How does an antibody hold on to a surface that is partly greasy and partly charged? On this putative acyl carrier protein from Terriglobia, helices present leucine, isoleucine and phenylalanine beside aspartate, lysine and glutamine, with a proline-rich stretch next door. A binder has to cover the hydrocarbon without stranding polar groups away from water.

Here is the target: MNTVNQEHILTDVLNLLKDLSRDWEYSGEITPDTLIFADLGFESIDAVILASFVQKHYGRPFPFPQLLAEIGQRDTKDLRISELVGFIHQHLNGAAAAGAHS

And here is the starting antibody Fv: VH: QVQLQQPGAELVMPGASVKLSCKASGYTYTYSFMHWVKQRPGEGLEWIGEIDPGYGIINDNQKFKGKATLTVDKSSSTAYMQLSSLTSEDSAVYYCARTDLTEFFSFGMDYWGQGTSVTVSS VL: DIQMTQSPSSLSASLGGKVTITCKASQDIYYYVAWYQHKPGKGPRLLIHYHSILQPGIPSRFSGSGSGRDYSFSISNLEPVDIATYYCLQGSVYDTFGAGTKLELK

Structure prediction before any mutation:
């Protein structure tokens, strides 16, 4: 049963997002279904900073360029918080890069 | 147009502290990491740490814990590194360098200061 | 911490020749490698970022490649201006330089 690990990762991601909200105005609730680019209004720099913070928080590299390539092939070029959590969870457990879909 | 300005040299006494500066210009200071790198005479480059001027998050090399303290002043676009309890092993050139975060996959230290030569005299 | 093992520590090569320098990481680093040139009295110069992408203004005789833990950097058609020390850097988690490779001409 690995639900504690994903819940922990979700908490970490939400805390990292809180740290990134410098001049950023978002009044909505942030949930696992929240879209990083469309709902949070992230630009490329915000995604790069978030990716860097994730890697430093967990102390290991993650294949974020592969994730971005997958996102670029979607009809809606975006990523839900839950998908980011799943990506992190897979690579903390040694799984192949960016297996998330939606 | 990007410039990182560092003082050329510092002569300091053993046991003292020194605060090195790195003044940035020509780019948006808060959309970058500022790094510090040490090079002793005849030796290779050694990463000390980095600081994010926007969020103030510091990531540093465990080897320099207690030796180097990184800070920033956003209003003057100046990064600082304080070296404490100086010994002859701290005599080195210290570079500041930035990583530009405005483009994805552009992660390396693309602009460097000219370095500050710190000499710890007996 | 991620270790970067750079080889060789020194090289001697002829003008017009080709050299290859390698860096091996202690774990997969997913292309987070940069290559630097360093000459005495100057700050280091970024040549290649993200394992293979040349910085603007860097000649195409410089190249980088690799994957996983194993990365290579090459200079072809060596010129006298290429005499320098070269470093790899992994930049994914707590940046780590390789030990450096001093390039000399025969």

Every structure and every change in binding we discuss comes from computation, not experiment. Residues are numbered sequentially along each chain, with no antibody numbering scheme. We compare each variant with the running best, which is initially the starting design.

## Variant 1

We begin with heavy-chain p.Tyr55Glu/p.Asn59Leu and light-chain p.Tyr30Pro, which together are predicted to diminish binding sharply. In CDR-H2, Tyr55 covers target Leu20 and Ile49, and Asn59 meets target Lys56. In CDR-L1, Tyr30 lies along target Pro61, Phe62 and Pro63. The variant cannot be placed reliably on the target. Losing aromatic cover and bringing a charge toward hydrocarbon are both plausible causes.

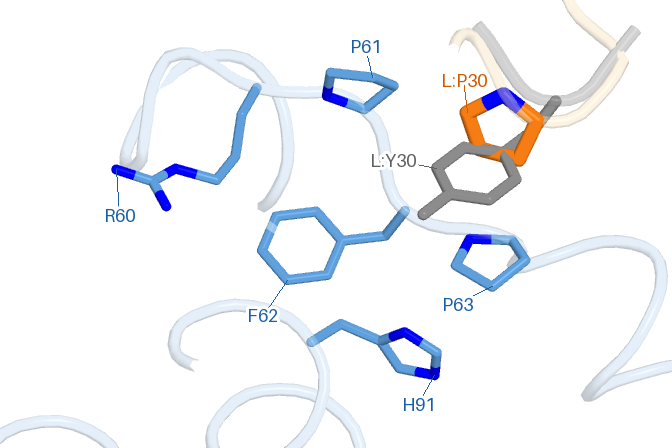
Light-chain p.Tyr30Pro near target Pro61, Phe62 and Pro63, with the old side chain gray, the new one orange and target residues blue. Here and below, any dashes link polar atoms that lie close in one sampled model; the text follows the consensus of the predictions, so the two can differ.

## Variant 2

For heavy-chain p.Ile57Gly/p.Phe105Lys with light-chain p.Tyr50Asn, the prediction is greatly diminished binding. Ile57 in CDR-H2 rests against target Phe53, while Phe105 in CDR-H3 and Tyr50 in CDR-L2 both meet target Pro65. Each substitution removes nonpolar surface, which may be why no dependable complex emerges.

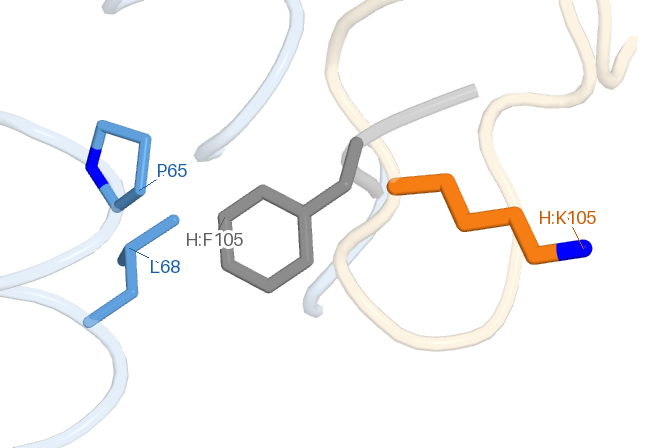
Heavy-chain p.Phe105Lys near target Pro65 and Leu68.

## Variant 3

Light-chain p.Val93Ser, on its own, is predicted to diminish binding steeply. This CDR-L3 valine touches target Gln55 and Pro61, and with serine the binding orientation becomes uncertain. Perhaps a hydroxyl here gives up water without finding a partner.

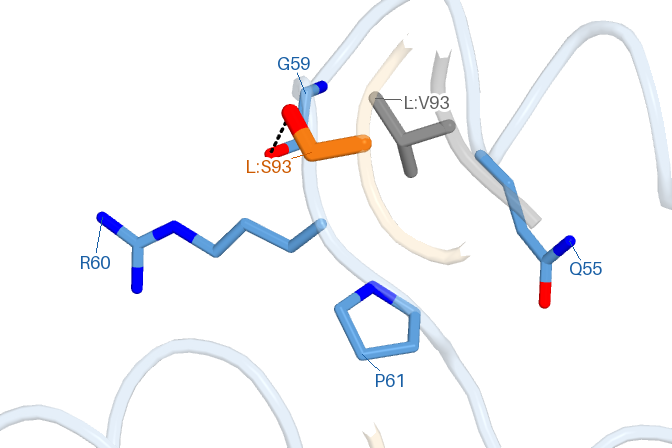
Light-chain p.Val93Ser near target Gln55, Gly59, Arg60 and Pro61.

## Variant 4

Next come heavy-chain p.Tyr31Phe/p.Asp52Gly/p.Phe105Asn and light-chain p.Tyr30Phe, a set predicted to diminish binding severely. Tyr31 in CDR-H1 meets target Ile45, and Asp52 in CDR-H2 has no lasting partner. Heavy-chain Tyr31 and light-chain Tyr30 give up only hydroxyls, whereas heavy-chain Phe105 loses the ring that meets target Pro65. That makes it a suspect, but we have neither a trustworthy structure nor an isolated substitution.

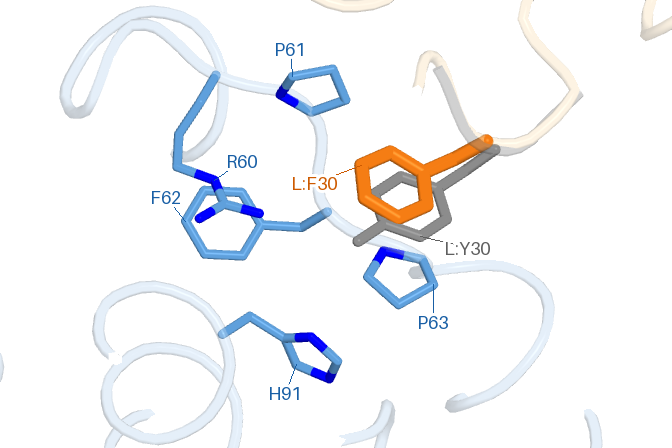
Light-chain p.Tyr30Phe, overlaid on the earlier pose, near target Pro61, Phe62 and Pro63.

## Variant 5

Heavy-chain p.Tyr55Trp with light-chain p.Gln27Tyr/p.Tyr32His is predicted to diminish binding by a wide margin. In CDR-L1, Gln27 only grazes target Arg60 and Pro61, but Tyr32 hydrogen-bonds to target Gln55 and touches Pro65. Histidine may be too short to do that job, and tryptophan may crowd target Leu20 and Ile49. The modelled complex is too uncertain to tell us.

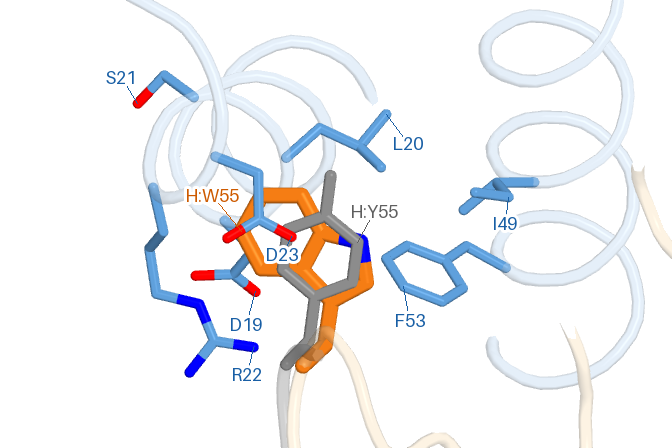
Heavy-chain p.Tyr55Trp near target Leu20, Ile49 and Phe53.

## Variant 6

With heavy-chain p.Phe33Ile/p.Ile57Leu and light-chain p.Tyr32Leu/p.Val93Phe, predicted binding is strongly diminished. Phe33 in CDR-H1 merely brushes target Ser52, and heavy-chain position 57 stays aliphatic. On the light chain, Leu32 cannot hydrogen-bond through its side chain, and Phe93 brings much more bulk toward target Gln55 and Pro61. Either could explain why no convincing arrangement appears.

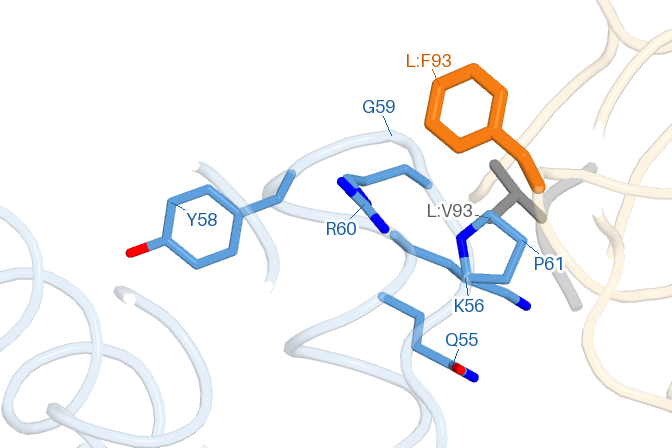
Light-chain p.Val93Phe, overlaid on the earlier pose, near target Gln55, Gly59, Arg60 and Pro61.

## Variant 7

Pairing heavy-chain p.Ile57Thr with light-chain p.Tyr32Leu is predicted to diminish binding drastically. Threonine offers target Phe53 less hydrocarbon, leucine removes the hydroxyl available to target Gln55, and the docking is unreliable. Each replacement of light-chain Tyr32 so far accompanies a large predicted loss, though always alongside other substitutions.

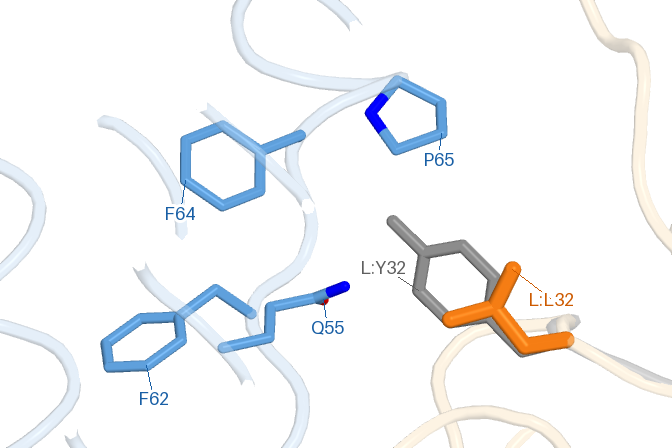
Light-chain p.Tyr32Leu, overlaid on the earlier pose, near target Gln55, Phe62 and Pro65.

## Variant 8

Now take heavy-chain p.Tyr55Trp with light-chain p.Tyr30Lys/p.Tyr50Asp, which is predicted to diminish binding heavily. The light-chain rings that meet target Pro61, Pro63 and Pro65 become charged groups, probably poor company for proline, while the ring beside target Leu20 grows. No credible complex results, and the starting design remains the running best.

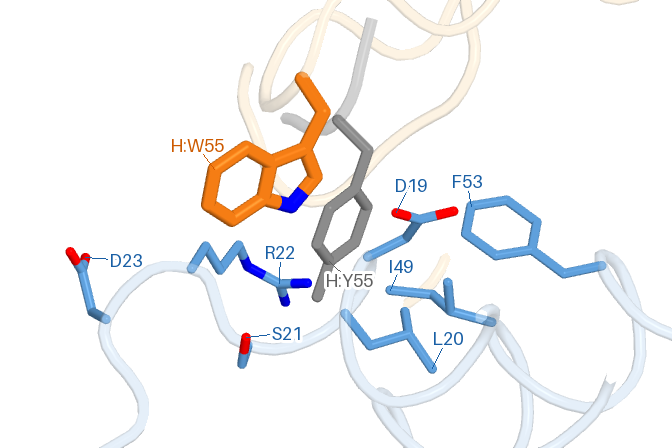
Heavy-chain p.Tyr55Trp, overlaid on the earlier pose, near target Leu20, Ile49 and Phe53.

## Variant 9

Heavy-chain p.Phe104Tyr with light-chain p.Ile29Leu is predicted to leave binding about the same. In CDR-H3, Tyr104 keeps the contact with target Leu68 and adds a hydrogen bond to target Ser44. In CDR-L1, either residue at 29 just skims target Pro61. The new bond may only repay the cost of taking a hydroxyl out of water, and neither substitution is kept.

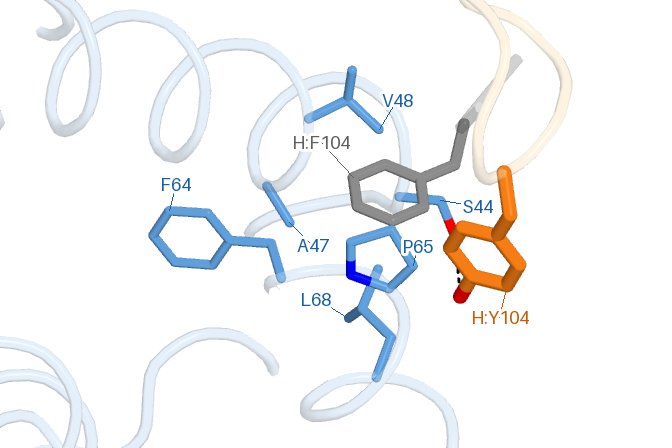
Heavy-chain p.Phe104Tyr near target Ser44, Val48 and Leu68.

## Variant 10

Heavy-chain p.Ile57Arg with light-chain p.Ser92Gly is predicted to boost binding. Arg57 preserves the contact with target Phe53 and adds a salt bridge to target Asp19. Arginine suits such a boundary, with a hydrocarbon stem for the ring and a charged tip for the acid. In CDR-L3, Gly92 trades serine's contact with target Pro61 for a backbone hydrogen bond to target Gln55. Either may contribute, and both enter the new running best.

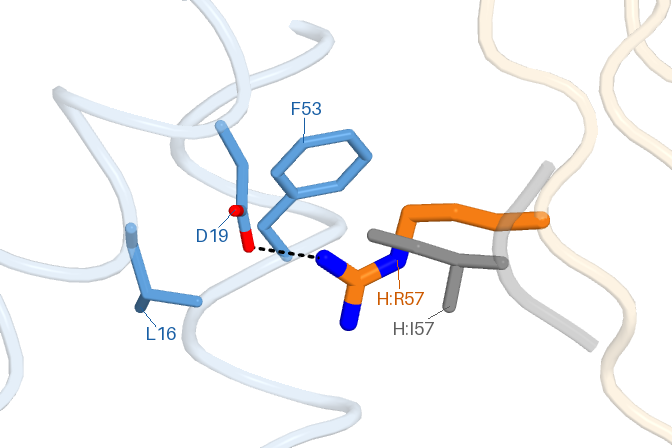
Heavy-chain p.Ile57Arg near target Leu16, Asp19 and Phe53.

## Variant 11

The single substitution light-chain p.Val93Ala is predicted to boost binding. In the running best, valine touches target Gln55, Lys56, Gly59, Arg60 and Pro61; alanine retains only Gly59 and Arg60. So more contact need not be better, and valine may be crowding this loop. Recall that serine, also small, fares badly. A small nonpolar group seems preferred, although serine is tested before the neighbouring light-chain Gly92 arrives. We carry Ala93 forward.

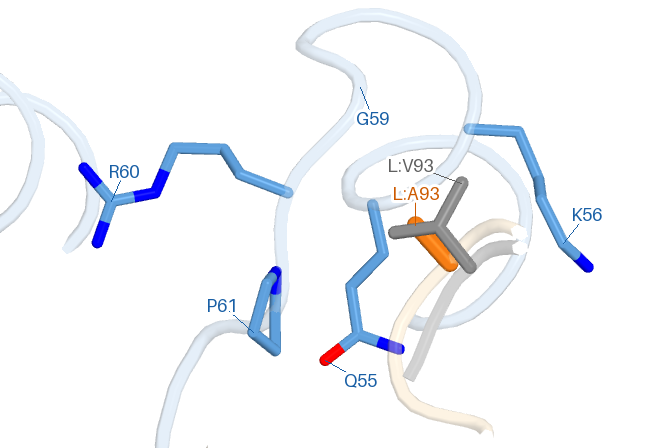
Light-chain p.Val93Ala near target Gln55, Lys56, Gly59, Arg60 and Pro61.

## Variant 12

With heavy-chain p.Gly54Glu, predicted binding hardly moves. This CDR-H2 glycine lies at the fringe of target Asp23, and glutamate finds no persistent partner, presumably facing solvent. Heavy-chain Phe104 also loses contact with target Val48, at no evident cost. The running best stands.

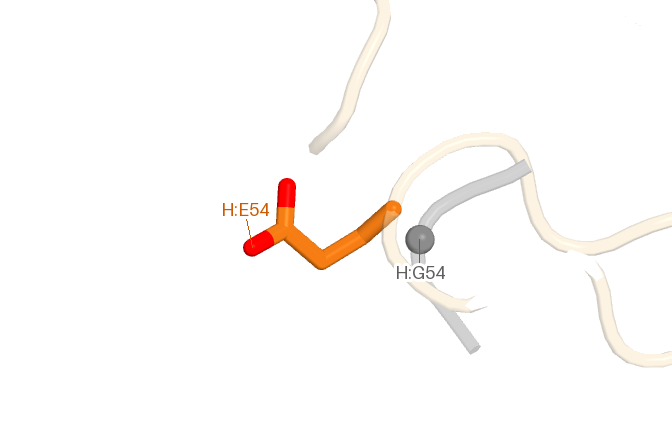
Heavy-chain p.Gly54Glu, with no target residue close enough to draw.

## Variant 13

Light-chain p.His51Ala is predicted to have little effect on binding. Neither side chain at this CDR-L2 position engages the target consistently, which fits that result. Again heavy-chain Phe104 slips away from target Val48, and the substitution is set aside.

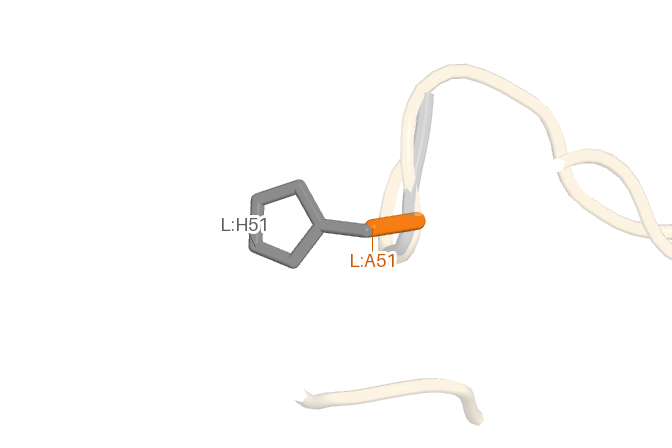
Light-chain p.His51Ala, with no target residue close enough to draw.

## Variant 14

For heavy-chain p.Phe33Tyr/p.Thr99Glu/p.Glu103Asp, we get essentially unchanged predicted binding. Phe33 by now rests against target Ser52; tyrosine adds a hydrogen bond there and reaches target Lys56. In CDR-H3, position 99 stays out of contact, while Asp103 newly brushes target Val48. Heavy-chain Phe104 gains target Ala51, but heavy-chain Leu101 loses target Ile45. Gains and losses may cancel, and the set is not retained.

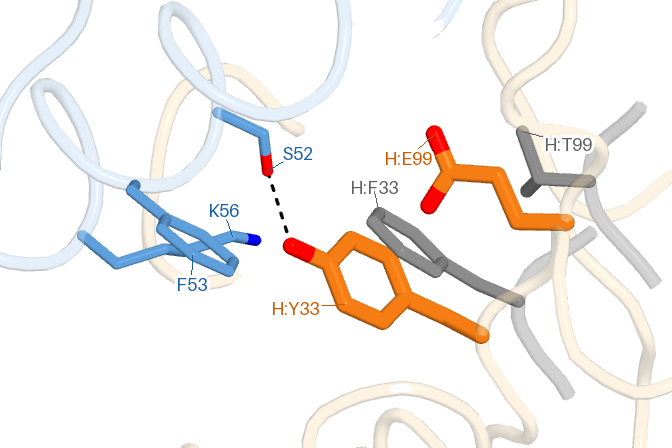
Heavy-chain p.Phe33Tyr/p.Thr99Glu near target Ser52, Phe53 and Lys56.

## Variant 15

The combination heavy-chain p.Phe33Tyr/p.Asp52Phe/p.Gly56Asp/p.Glu103Asp is predicted to boost binding. Tyr33 again hydrogen-bonds to target Ser52, and Asp103 grazes target Val48. In CDR-H2, Phe52 replaces an unengaged acid with a ring against target Ile49 and Phe53, while Asp56 comes just within reach of target Arg22. Heavy-chain Tyr31 and Phe104 gain target Ile49 and Ala51, respectively; heavy-chain Leu101 loses target Ile45, and light-chain Tyr32 loses target Pro65.

Comparison with variant 14 makes the hydrophobic cover from heavy-chain Phe52 an attractive explanation, but Asp56 and the absence of Glu99 could matter too. The whole set joins the running best.

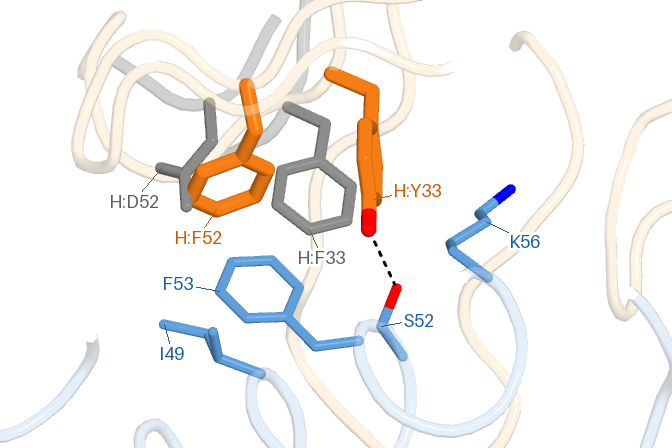
Heavy-chain p.Phe33Tyr/p.Asp52Phe near target Ile49, Ser52, Phe53 and Lys56.

## Variant 16

Light-chain p.Tyr31Lys is predicted to leave binding much as it is. Unlike its CDR-L1 neighbours Tyr30 and Tyr32, this position has no regular target contact with either side chain. That probably explains why a charge can replace a ring here. We keep the tyrosine.

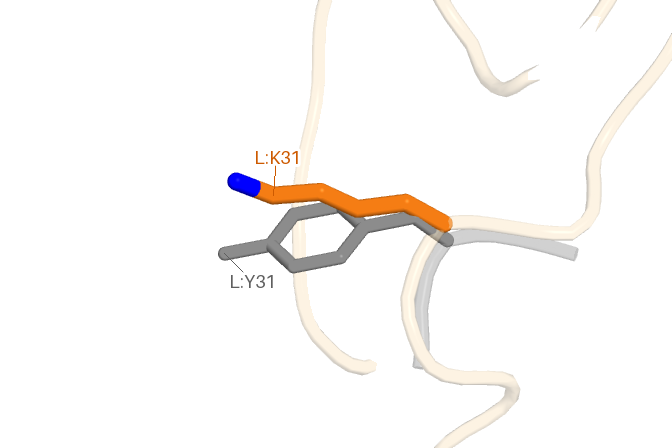
Light-chain p.Tyr31Lys, with no target residue close enough to draw.

## Variant 17

Heavy-chain p.Phe105Tyr with light-chain p.Tyr30Trp brings no appreciable change in predicted binding. Tyr105 still meets target Pro65. Trp30 keeps target Phe62 and Pro63, exchanging Pro61 for His91. Meanwhile, heavy-chain Asn59 loses target Lys56, and light-chain Tyr32 loses a hydrogen bond to the backbone of target Phe62. Both substituted positions appear to tolerate another aromatic, but the running best is unchanged.

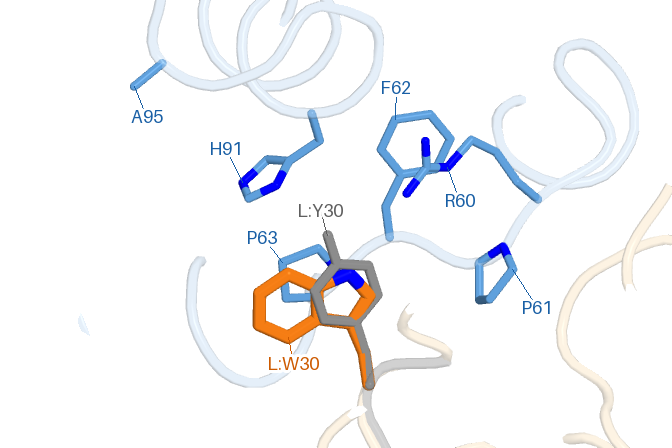
Light-chain p.Tyr30Trp near target Pro61, Phe62, Pro63 and His91.

## Variant 18

Heavy-chain p.Thr30Lys with light-chain p.His51Ala/p.Gly91Asn is predicted to boost binding. None of the original residues holds a lasting target contact. Afterward, Lys30 in CDR-H1 only approaches target Asp23, a complementary charge, while Ala51 and the CDR-L3 residue Asn91 remain unengaged.

CDR-H3 does shift its contacts: Leu101 gains target Val48, and Phe105 gains target Val48 and Ala51. However, heavy-chain Phe104 loses target Ala47 and Ala51, and heavy-chain Tyr33 loses target Lys56. Light-chain Ala51 is neutral alone in variant 13, and direct contacts do not explain the gain, which may be indirect. All these substitutions are kept.

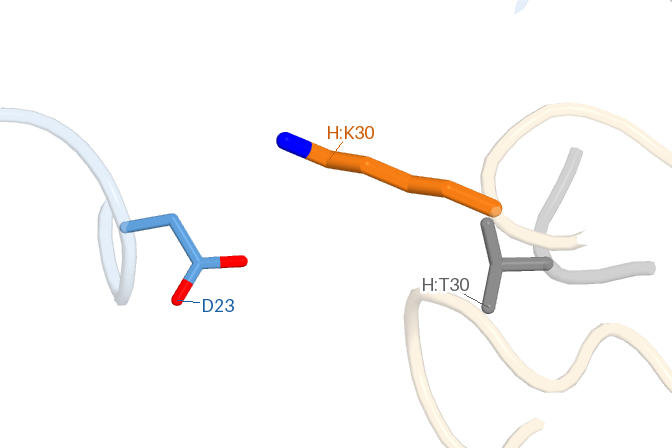
Heavy-chain p.Thr30Lys near target Asp23.

## What this target wants

Variant 18 is the best design overall, and is predicted to boost binding greatly over the start, with a confidently modelled interface. It carries heavy-chain p.Thr30Lys/p.Phe33Tyr/p.Asp52Phe/p.Gly56Asp/p.Ile57Arg/p.Glu103Asp and light-chain p.His51Ala/p.Gly91Asn/p.Ser92Gly/p.Val93Ala.

Its sequence is: VH: QVQLQQPGAELVMPGASVKLSCKASGYTYKYSYMHWVKQRPGEGLEWIGEIFPGYDRINDNQKFKGKATLTVDKSSSTAYMQLSSLTSEDSAVYYCARTDLTDFFSFGMDYWGQGTSVTVSS VL: DIQMTQSPSSLSASLGGKVTITCKASQDIYYYVAWYQHKPGKGPRLLIHYASILQPGIPSRFSGSGSGRDYSFSISNLEPVDIATYYCLQNGAYDTFGAGTKLELK

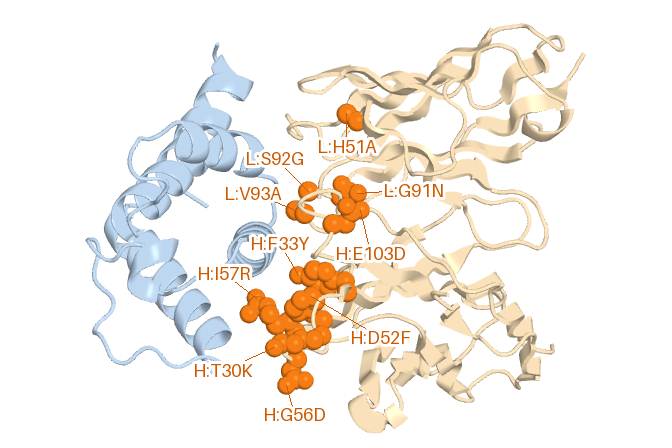
The final complex, with the target pale blue, the binder pale orange and side chains that differ from the start shown as orange spheres.

The predictions favor aromatic and aliphatic cover over the nonpolar patches. Heavy-chain Tyr31, Phe52 and Tyr55 share target Leu20, Ile45, Ile49 and Phe53. Heavy-chain Leu101, Phe104 and Phe105 gather around target Val48, with Phe105 extending to target Phe64, Pro65 and Leu68. Light-chain Tyr30, Tyr32 and Tyr50 line the target stretch from Pro61 to Pro65.

Around those patches, they favor matched polar partners: heavy-chain Arg57 for target Asp19, heavy-chain Glu50 for target Lys56, and heavy-chain Tyr33 for target Ser52. Target Gln55 takes hydrogen bonds from light-chain Tyr32 and the backbone of light-chain Gly92. Next to that glycine, position 93 does best small and nonpolar.

What should we avoid? The predictions argue against serine at light-chain 93 and, less directly because those substitutions come in groups, against bulk there, replacing heavy-chain Tyr55 or light-chain Tyr32, and trading the proline-facing rings for charged or small polar groups. An added hydrogen bond does not guarantee a predicted gain, so ask of each substitution what it covers, what it pairs with and what it displaces.